# Side-chain swaps in a minibinder for a DUF2511 protein

The target was a DUF2511 domain-containing protein from Pseudomonadota.

Target sequence: MSTKRFCISFLVCLLSACGAAGTEVSSDQFGKRWPFTVQKGIVDCKPPQSAIFITNGKSYQLNGSAMSAGYPPIDPIWRDNPEIPGTKISLGEMIRLAREHCRK

Starting binder sequence: QSEFRRLFNRLSPEAKEAFRRFYQNAQAALDEGAEKSADALVEILRRKLAKLPKRLFSKEFRRALIKQLVKQYPGFSDEVFERLEKDVAQ

Computed backbone of the complex, before any changes:
């Protein structure tokens, strides 16, 4: 089997599996600023400006555009703010990183 | 504990509840606006802070709150804090 045909087949499969690869983010990377109850995931952007967080096979809304596009709310995995009881940790840094993927 | 947390803890239960609703709303707007500019952040904060009842929230509390909010946006924290402090803490 030629390497060219094998590479083309793999490339098609990889394109299907690897889509737009967002930015990998983790609790270890962000420490206290980590806003989620899960330990890691991918932030990405669906055009035109929908910021999303992908974890465990689900894509959660991060911003108003993603909410309008119908992505599920972040609330079930949104971490409480230990400094201000009853509030949540800011999503701003994750939104900024996600939206970089819509800048093309 | 931070100065803000000490001041928050002294609030009445009514003020704490009002503040939680306020904070969630303000944070969402700041998250959406912080990527745009310091001017956008200042305007968002000015509008939201104006809605806090002065009867329930002292000038000292409002100043500490501004510090707490802008910490989450390090690229703009000093500029935003200085502009808002002049407006709110008079």
């Amino acid at each position: 089997m030629s390497t060219k045909r094998f590479c083309i087949s793999f490339l098609v499969c990889l394109l299907s599996a690897c889509g737009a690869a967002g930015t990998e983010v983790s609790s270890d990377q962000f420490g206290k600023r980590w806003p989620f109850t899960v330990q890691k995931g991918i932030v990405d952007c669906k055009p035109p400006q929908s910021a999303i967080f992908i974890t465990n096979g689900k894509s959660y809304q991060l911003n108003g555009s993603a909410m309008s596009a119908g992505y599920p709310p972040i609330d079930p995995i949104w971490r409480d703010n230990p400094e201000i009881p009853g509030t949540k940790i800011s999503l701003g840094e994750m939104i900024r990183l996600a939206r970089e993927h819509c800048r093309k | 504990q931070s100065e803000f947390r000490r001041l928050f803890n002294r609030l009445s239960p009514e003020a704490k509840e009002a503040f939680r609703r306020f904070y969630q709303n303000a944070q969402a707007a700041l998250d959406e606006g912080a990527e745009k500019s310091a001017d956008a952040l200042v305007e968002i904060l000015r509008r939201k802070l104006a809605k806090l009842p002065k009867r329930l929230f002292s000038k000292e509390f409002r100043r500490a709150l501004i510090k707490q909010l802008v910490k989450q946006y390090p690229g703009f924290s000093d500029e935003v804090f200085e502009r808002l402090e002049k407006d709110v803490a008079q």

All structures and binding effects described here are model predictions, and experiments might show something different.

## Proline 74 to glycine

This swap in a binder loop underperformed in silico against the starting design, the first baseline, and left no reliable binding pose. Pro74 had made no steady contact with the target, so lost contacts did not explain the result. Its rigid ring may have held the loop in a shape that flexible glycine could not maintain.

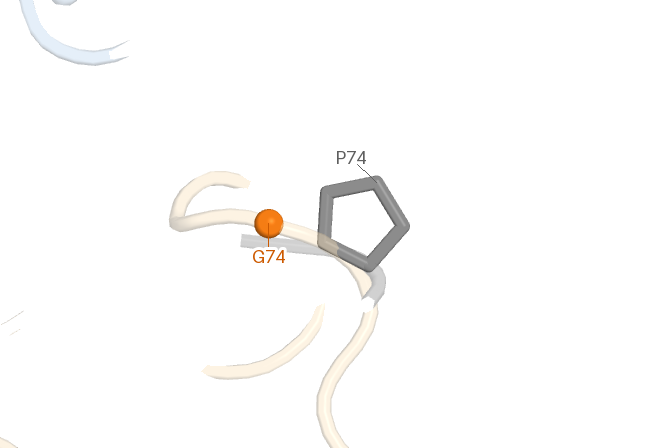
Proline 74 to glycine, overlaid on the baseline pose with no target residue near enough to draw; close-ups show old side chains in gray, new ones in orange and target residues in blue. Throughout, dashed lines are the polar contacts of just the one model drawn; the discussion ignores those that don't recur across predictions.

## Phenylalanine 4 to glutamine and tyrosine 73 to methionine

Predicted binding was about the same with these two swaps, and the baseline stayed. In the binder's first helix, Phe4 had packed against the target's Ile84, which polar Gln4 only grazed. The binder's Phe8 gained contact with Ile84, perhaps compensating. Met73 lost a faint loop contact with the target's Ser90, and a few contacts elsewhere lapsed without evident net cost.

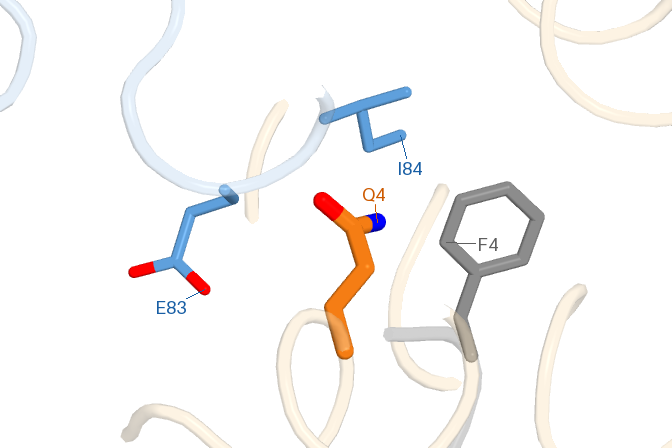
Phenylalanine 4 to glutamine, beside the target's Glu83 and Ile84.

## Glutamine 27 to tryptophan and glutamate 35 to tyrosine

The candidate came out behind in the prediction, with its placement uncertain. Gln27, in the binder's second helix, had hydrogen-bonded to the backbone of the target's Lys88, while Glu35, in the following loop, had formed a salt bridge with the target's Arg99. Bulky aromatics probably suited these polar contacts poorly, though either swap could have been responsible.

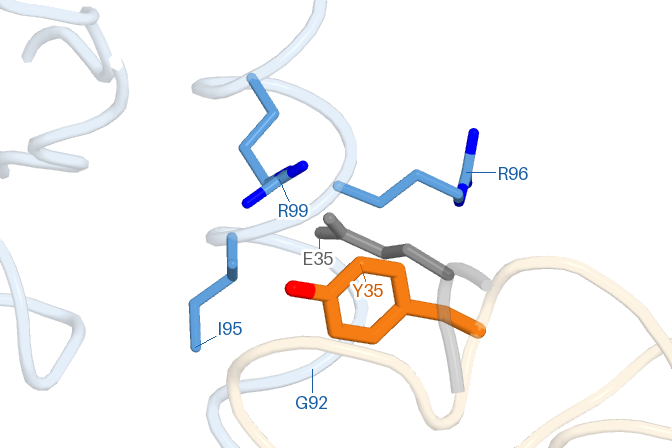
Glutamate 35 to tyrosine, near the target's Gly92, Ile95, Arg96 and Arg99.

## Phenylalanine 8 to glycine, arginine 20 to glutamine, glutamine 27 to glutamate and glutamate 32 to arginine

Together these swaps weakened predicted binding, and no dependable pose emerged. Glycine removed the ring that had rested on the target's Pro85. The binder's Arg20, Gln27 and Glu32 had hydrogen-bonded to the target's backbone at Pro85, Lys88 and Gly64, respectively. Such bonds depend on reach and on matching donors with acceptors, so several may have suffered at once.

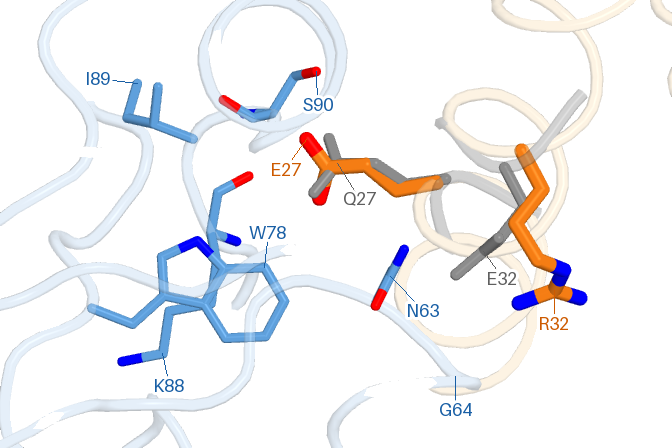
Glutamine 27 to glutamate and glutamate 32 to arginine, overlaid on the baseline pose near the target's Asn63, Gly64, Lys88 and Ser90.

## Tyrosine 23 to phenylalanine and glutamate 32 to lysine

This pair underperformed in silico and could not be placed with confidence. The binder's Tyr23 had packed against the target's Ile84 and Thr87, and phenylalanine kept the ring but lacked the hydroxyl. Lysine reversed the charge at position 32 and could not accept a hydrogen bond from the target's Gly64 backbone. The two effects could not be separated.

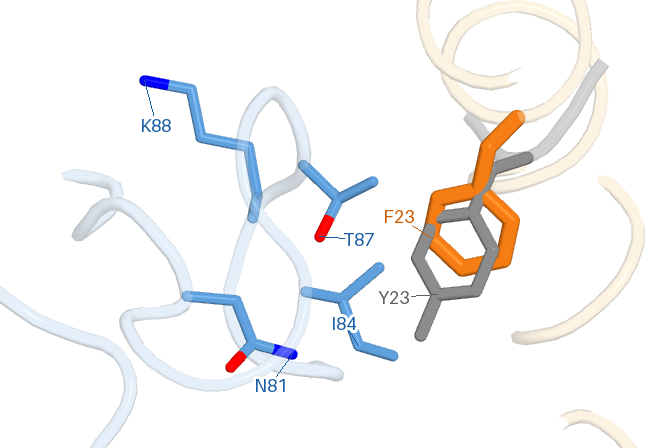
Tyrosine 23 to phenylalanine, among the target's Asn81, Ile84, Thr87 and Lys88.

## Aspartate 31 to glutamate

Predicted binding was weaker after this single swap, and the pose became uncertain. From the binder's second helix, Asp31 had hydrogen-bonded to the target's Ser90 and to the backbone of Leu91 and Gly92, where a target helix begins. Exposed backbone amides at a helix start welcome a carboxylate. Glutamate kept the charge, so its extra methylene probably spoiled the geometry.

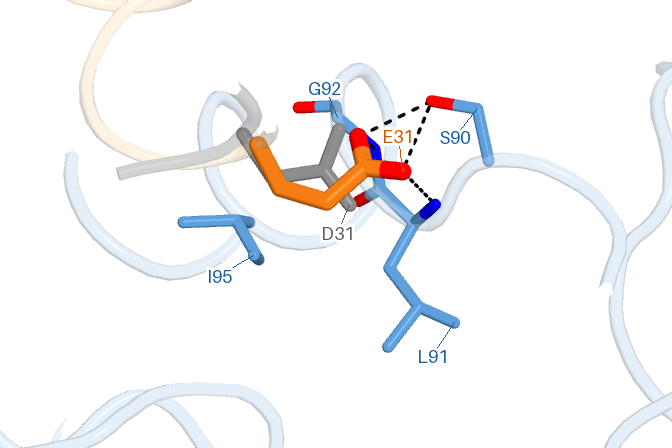
Aspartate 31 to glutamate, facing the target's Ser90, Leu91, Gly92 and Ile95.

## Glutamate 35 to methionine

The candidate came out level in the prediction and was not kept. The binder's Met35 gave up the salt bridge to the target's Arg99 and lay against Gly92, Glu93 and Arg96 instead. Nonpolar packing apparently made up for the lost charge pair.

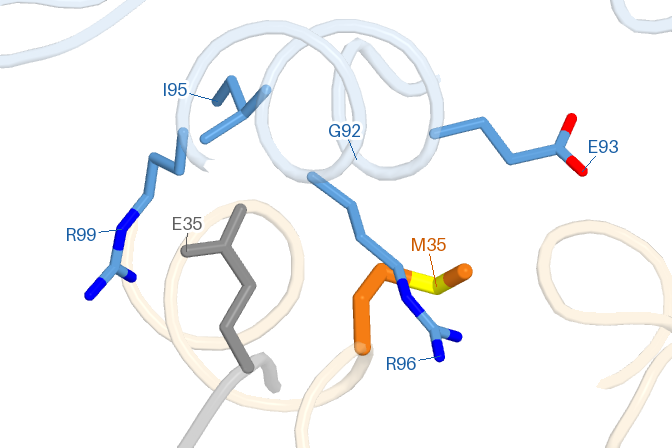
Glutamate 35 to methionine, near the target's Gly92, Glu93, Arg96 and Arg99.

## Glutamate 32 to aspartate and glutamate 35 to leucine

With both swaps, the binder underperformed in silico and had no trustworthy pose. The shorter Asp32 may have fallen short of the target's Gly64 backbone, and Leu35 could not pair with the target's Arg99. Since methionine had been tolerated at 35, loss of that charge alone seemed an unlikely explanation.

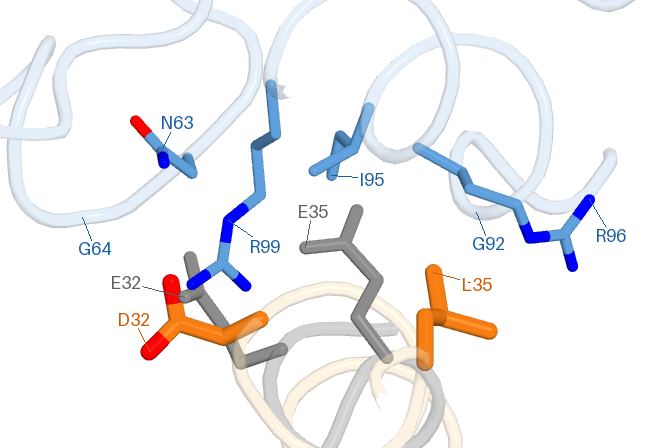
Glutamate 32 to aspartate and glutamate 35 to leucine, near the target's Asn63, Gly64, Arg96 and Arg99.

## Alanine 34 to isoleucine

This candidate came out far ahead in the prediction and became the baseline. Ala34, in the loop after the binder's second helix, had made no steady contact. Isoleucine reached the target's helix and packed against Gly92, Ile95 and Arg96. Glycine's lack of a side chain leaves room there, and the branched hydrocarbon probably covered nonpolar surface that alanine could not. The binder's Glu35 also gained a salt bridge to the target's Arg103.

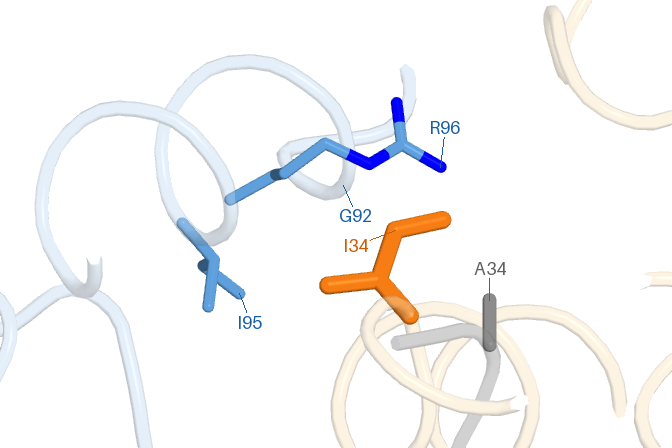
Alanine 34 to isoleucine, against the target's Gly92, Ile95 and Arg96.

## Glutamine 27 to tyrosine, aspartate 31 to asparagine, glutamine 68 to histidine and proline 74 to glutamine

Predicted binding was much weaker, with no credible pose. Asn31 removed the binder's charge at the start of the target's helix, and Tyr27 replaced the amide that had bonded to the target's Lys88 backbone. The binder's Gln68 and Pro74 had only brushed the target. Positions 31 and 74 had each been sensitive alone, so several causes were plausible.

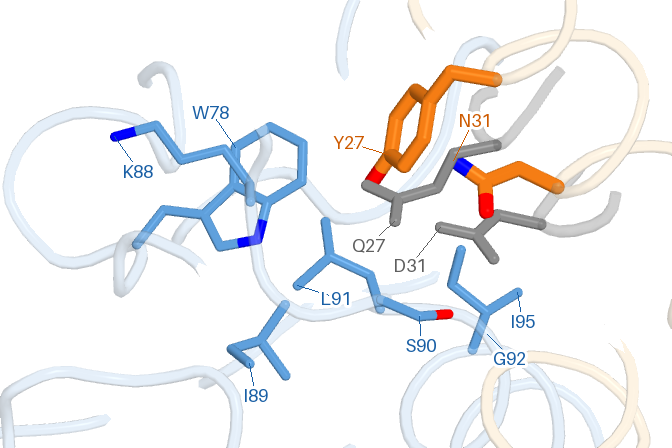
Glutamine 27 to tyrosine and aspartate 31 to asparagine, along the target's Lys88 to Gly92.

## Arginine 5 to tyrosine, phenylalanine 8 to tryptophan, tyrosine 23 to aspartate and glutamate 35 to arginine

The combination underperformed heavily in silico, leaving the binder's position unresolved. The binder's Arg5 had bonded to the target's Pro82 backbone, and Trp8 enlarged the ring that had met the target's Pro85. Asp23 put a charge where a ring had covered the target's Ile84, while Arg35 risked repulsion from the target's Arg99 and Arg103. Any of these could have contributed.

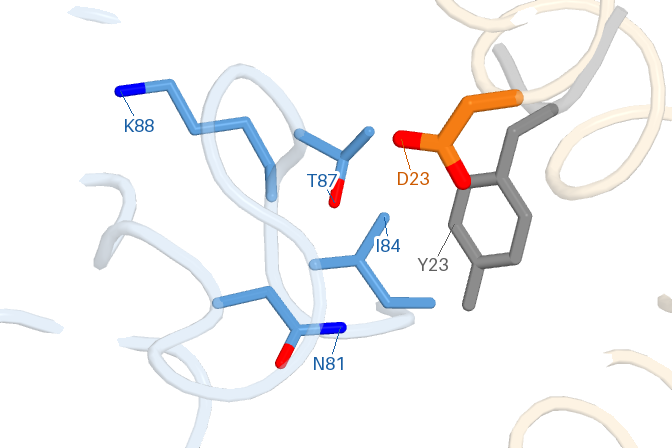
Tyrosine 23 to aspartate, overlaid on the baseline pose near the target's Asn81, Ile84, Thr87 and Lys88.

## Phenylalanine 8 to histidine, glutamate 32 to glutamine, isoleucine 34 to valine and glutamate 35 to glutamine

This candidate fell far behind in the prediction and lacked a convincing pose. Val34 trimmed the side chain that had packed on the target's helix, and His8 offered the target's Pro85 a more polar ring. The glutamines neutralized the acids that had engaged the target's Gly64, Arg99 and Arg103. Individually modest changes may have added up.

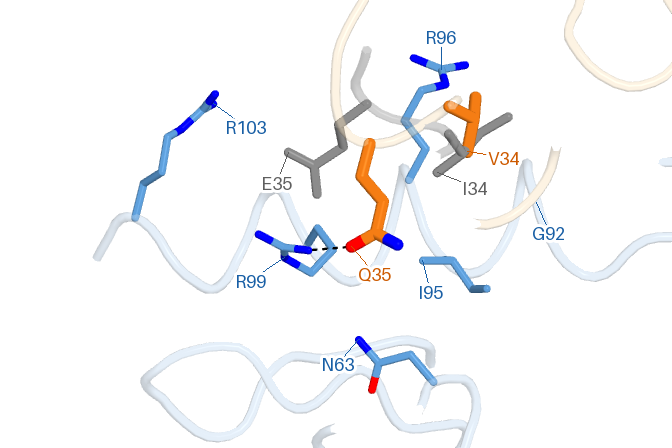
Isoleucine 34 to valine and glutamate 35 to glutamine, near the target's Gly92, Ile95, Arg96, Arg99 and Arg103.

## Phenylalanine 4 to leucine, glutamine 24 to asparagine, glutamate 43 to arginine and glutamine 68 to asparagine

The candidate outperformed the baseline in silico, and all four swaps were carried forward. The binder's Leu4 still packed on the target's Ile84, now joined by Phe8, and Asn24 in the second helix made a new contact with the target's Thr87. Arg43, in the third helix, had no steady target contact, and Asn68, in the fourth, still only skimmed the target's Glu83. Closer packing on this target loop may have helped, but no swap was isolated.

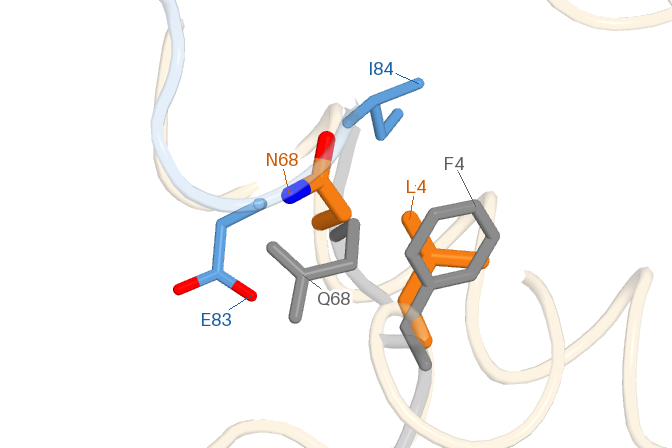
Phenylalanine 4 to leucine and glutamine 68 to asparagine, beside the target's Glu83 and Ile84.

## Arginine 20 to isoleucine and glutamate 35 to aspartate

Predicted binding was stronger with this pair, which became the baseline. The binder's Ile20 kept contact with the target's Gly86 but gave up the hydrogen bond to the Pro85 backbone. Asp35 retained the salt bridges to the target's Arg99 and Arg103. The contacts did not account for the gain, although shorter side chains may lose less freedom on binding.

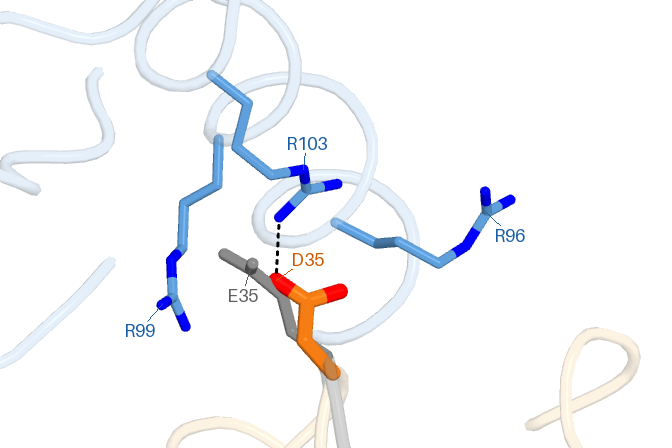
Glutamate 35 to aspartate, facing the target's Arg96, Arg99 and Arg103.

## Serine 77 to glycine

The swap made no appreciable difference in silico, so serine stayed. Neither residue at this binder loop position touched the target steadily. Unlike nearby position 74, it appeared to tolerate glycine's flexibility.

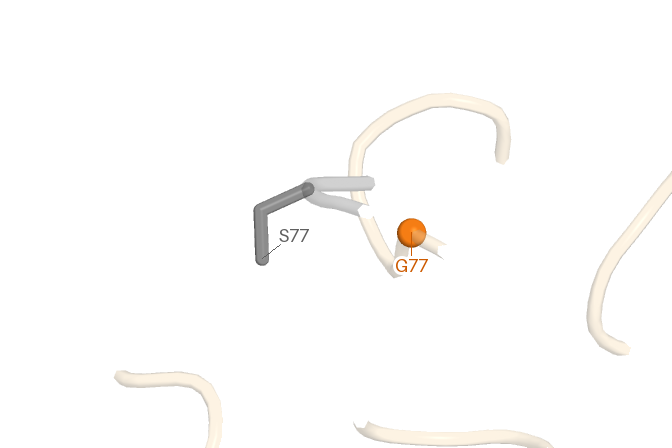
Serine 77 to glycine, with no target residue near enough to draw.

## Asparagine 9 to aspartate and phenylalanine 19 to valine

These swaps came out ahead in the prediction and entered the baseline. Position 9, in the binder's first helix, made no steady contact before or after, and Val19, in the second, only grazed the target's Ile84, where phenylalanine had packed. Elsewhere, the binder's Ile20 reached the target's Thr87, and the binder's Gln72 bonded to the target's Ser90 backbone. The benefit may have come indirectly, from a small change in seating.

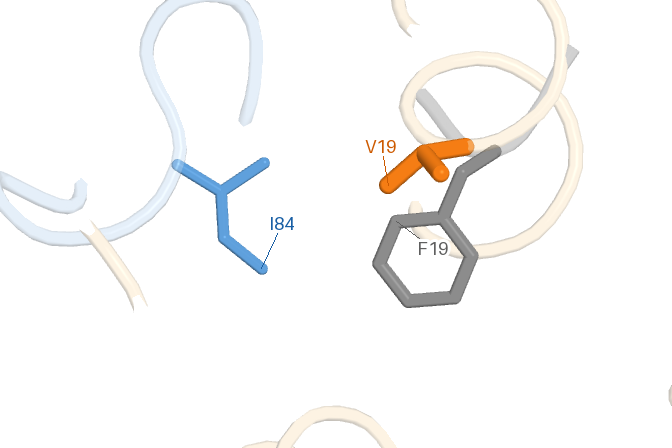
Phenylalanine 19 to valine, beside the target's Ile84.

## Phenylalanine 8 to tyrosine, aspartate 35 to asparagine, leucine 65 to tyrosine and asparagine 68 to glutamate

The candidate underperformed by a wide margin in silico. The binder's Tyr8 preserved packing on the target's Ile84 and Pro85, but Tyr65, in the fourth helix, lost a faint contact with Ile84. Asn35 surrendered the salt bridge to the target's Arg99, and Glu68 brought a negative charge close to the target's Glu83. Poorer charge matching was a plausible cause, though no swap was tested alone.

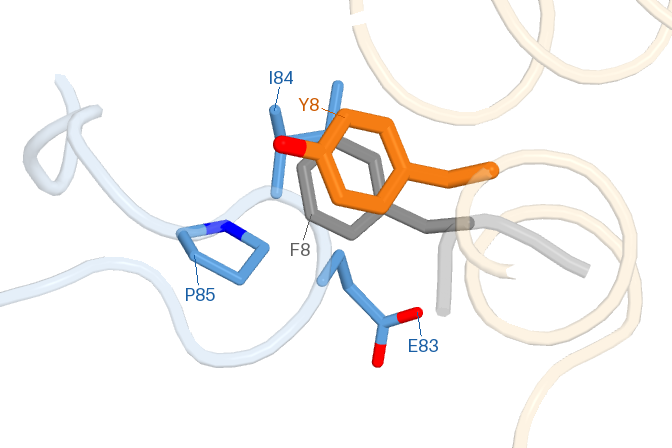
Phenylalanine 8 to tyrosine, against the target's Glu83, Ile84 and Pro85.

## Leucine 4 to histidine, phenylalanine 8 to aspartate, isoleucine 20 to leucine and glutamine 27 to valine

Predicted binding was far weaker, and no reliable pose remained. His4 and Asp8 made the binder's nonpolar cover over the target's Ile84 and Pro85 polar. Leu20 reshaped the side chain that had met the target's Gly86 and Thr87, and Val27 could not hydrogen-bond to the target's Lys88 backbone. Packing and polar contacts probably suffered together.

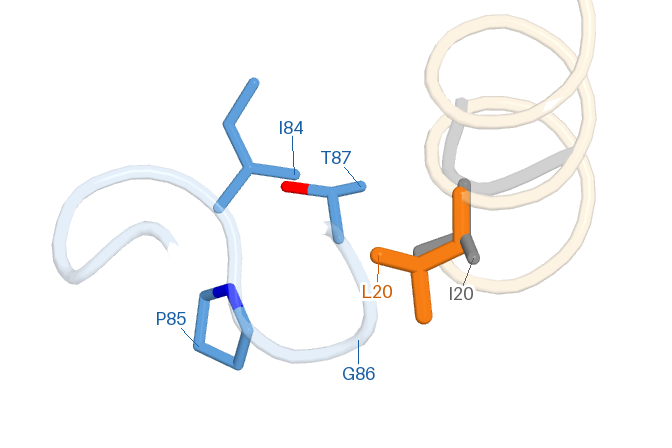
Isoleucine 20 to leucine, overlaid on the baseline pose beside the target's Ile84, Pro85, Gly86 and Thr87.

## The final design and the target's preferences

The best design was the baseline established by asparagine 9 to aspartate and phenylalanine 19 to valine. It also carried Leu4, Ile20, Asn24, Ile34, Asp35, Arg43 and Asn68. It far outperformed the starting binder in silico, with a confidently modelled interface.

Final binder sequence: QSELRRLFDRLSPEAKEAVIRFYNNAQAALDEGIDKSADALVRILRRKLAKLPKRLFSKEFRRALIKNLVKQYPGFSDEVFERLEKDVAQ

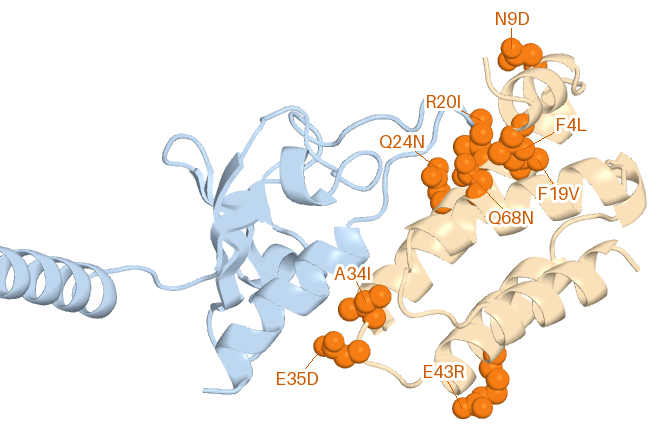
The final complex, with the target in pale blue, the binder in pale orange and side chains that differ from the start as orange spheres.

The predictions favored a binder that followed the target's loop from Asn81 to Ser90 and gripped the helix beyond it. The clearest preferences, each from a single swap, were for a short acid at binder position 31, branched nonpolar isoleucine at 34 and proline at 74, which ended up against the target's Arg33 and Glu93.

Other preferences rested on contacts and combined swaps. The binder's Leu4, Phe8, Ile20 and Tyr23 gave nonpolar cover to the target's Ile84 through Thr87, with Tyr23 also bonding to the target's Asn81. The binder's Arg5, Asn24, Gln27, Glu32 and Gln72 supplied hydrogen bonds to the target's backbone. An acid at 35 complemented the target's Arg99, although methionine had been tolerated there.

The predictions argued against lengthening Asp31 or replacing Pro74 with glycine. More tentatively, they disfavored changing the binder's Gln27 or Glu32, burying charge against the target's Ile84 and Pro85, and placing like charges beside the target's Glu83 or Arg99.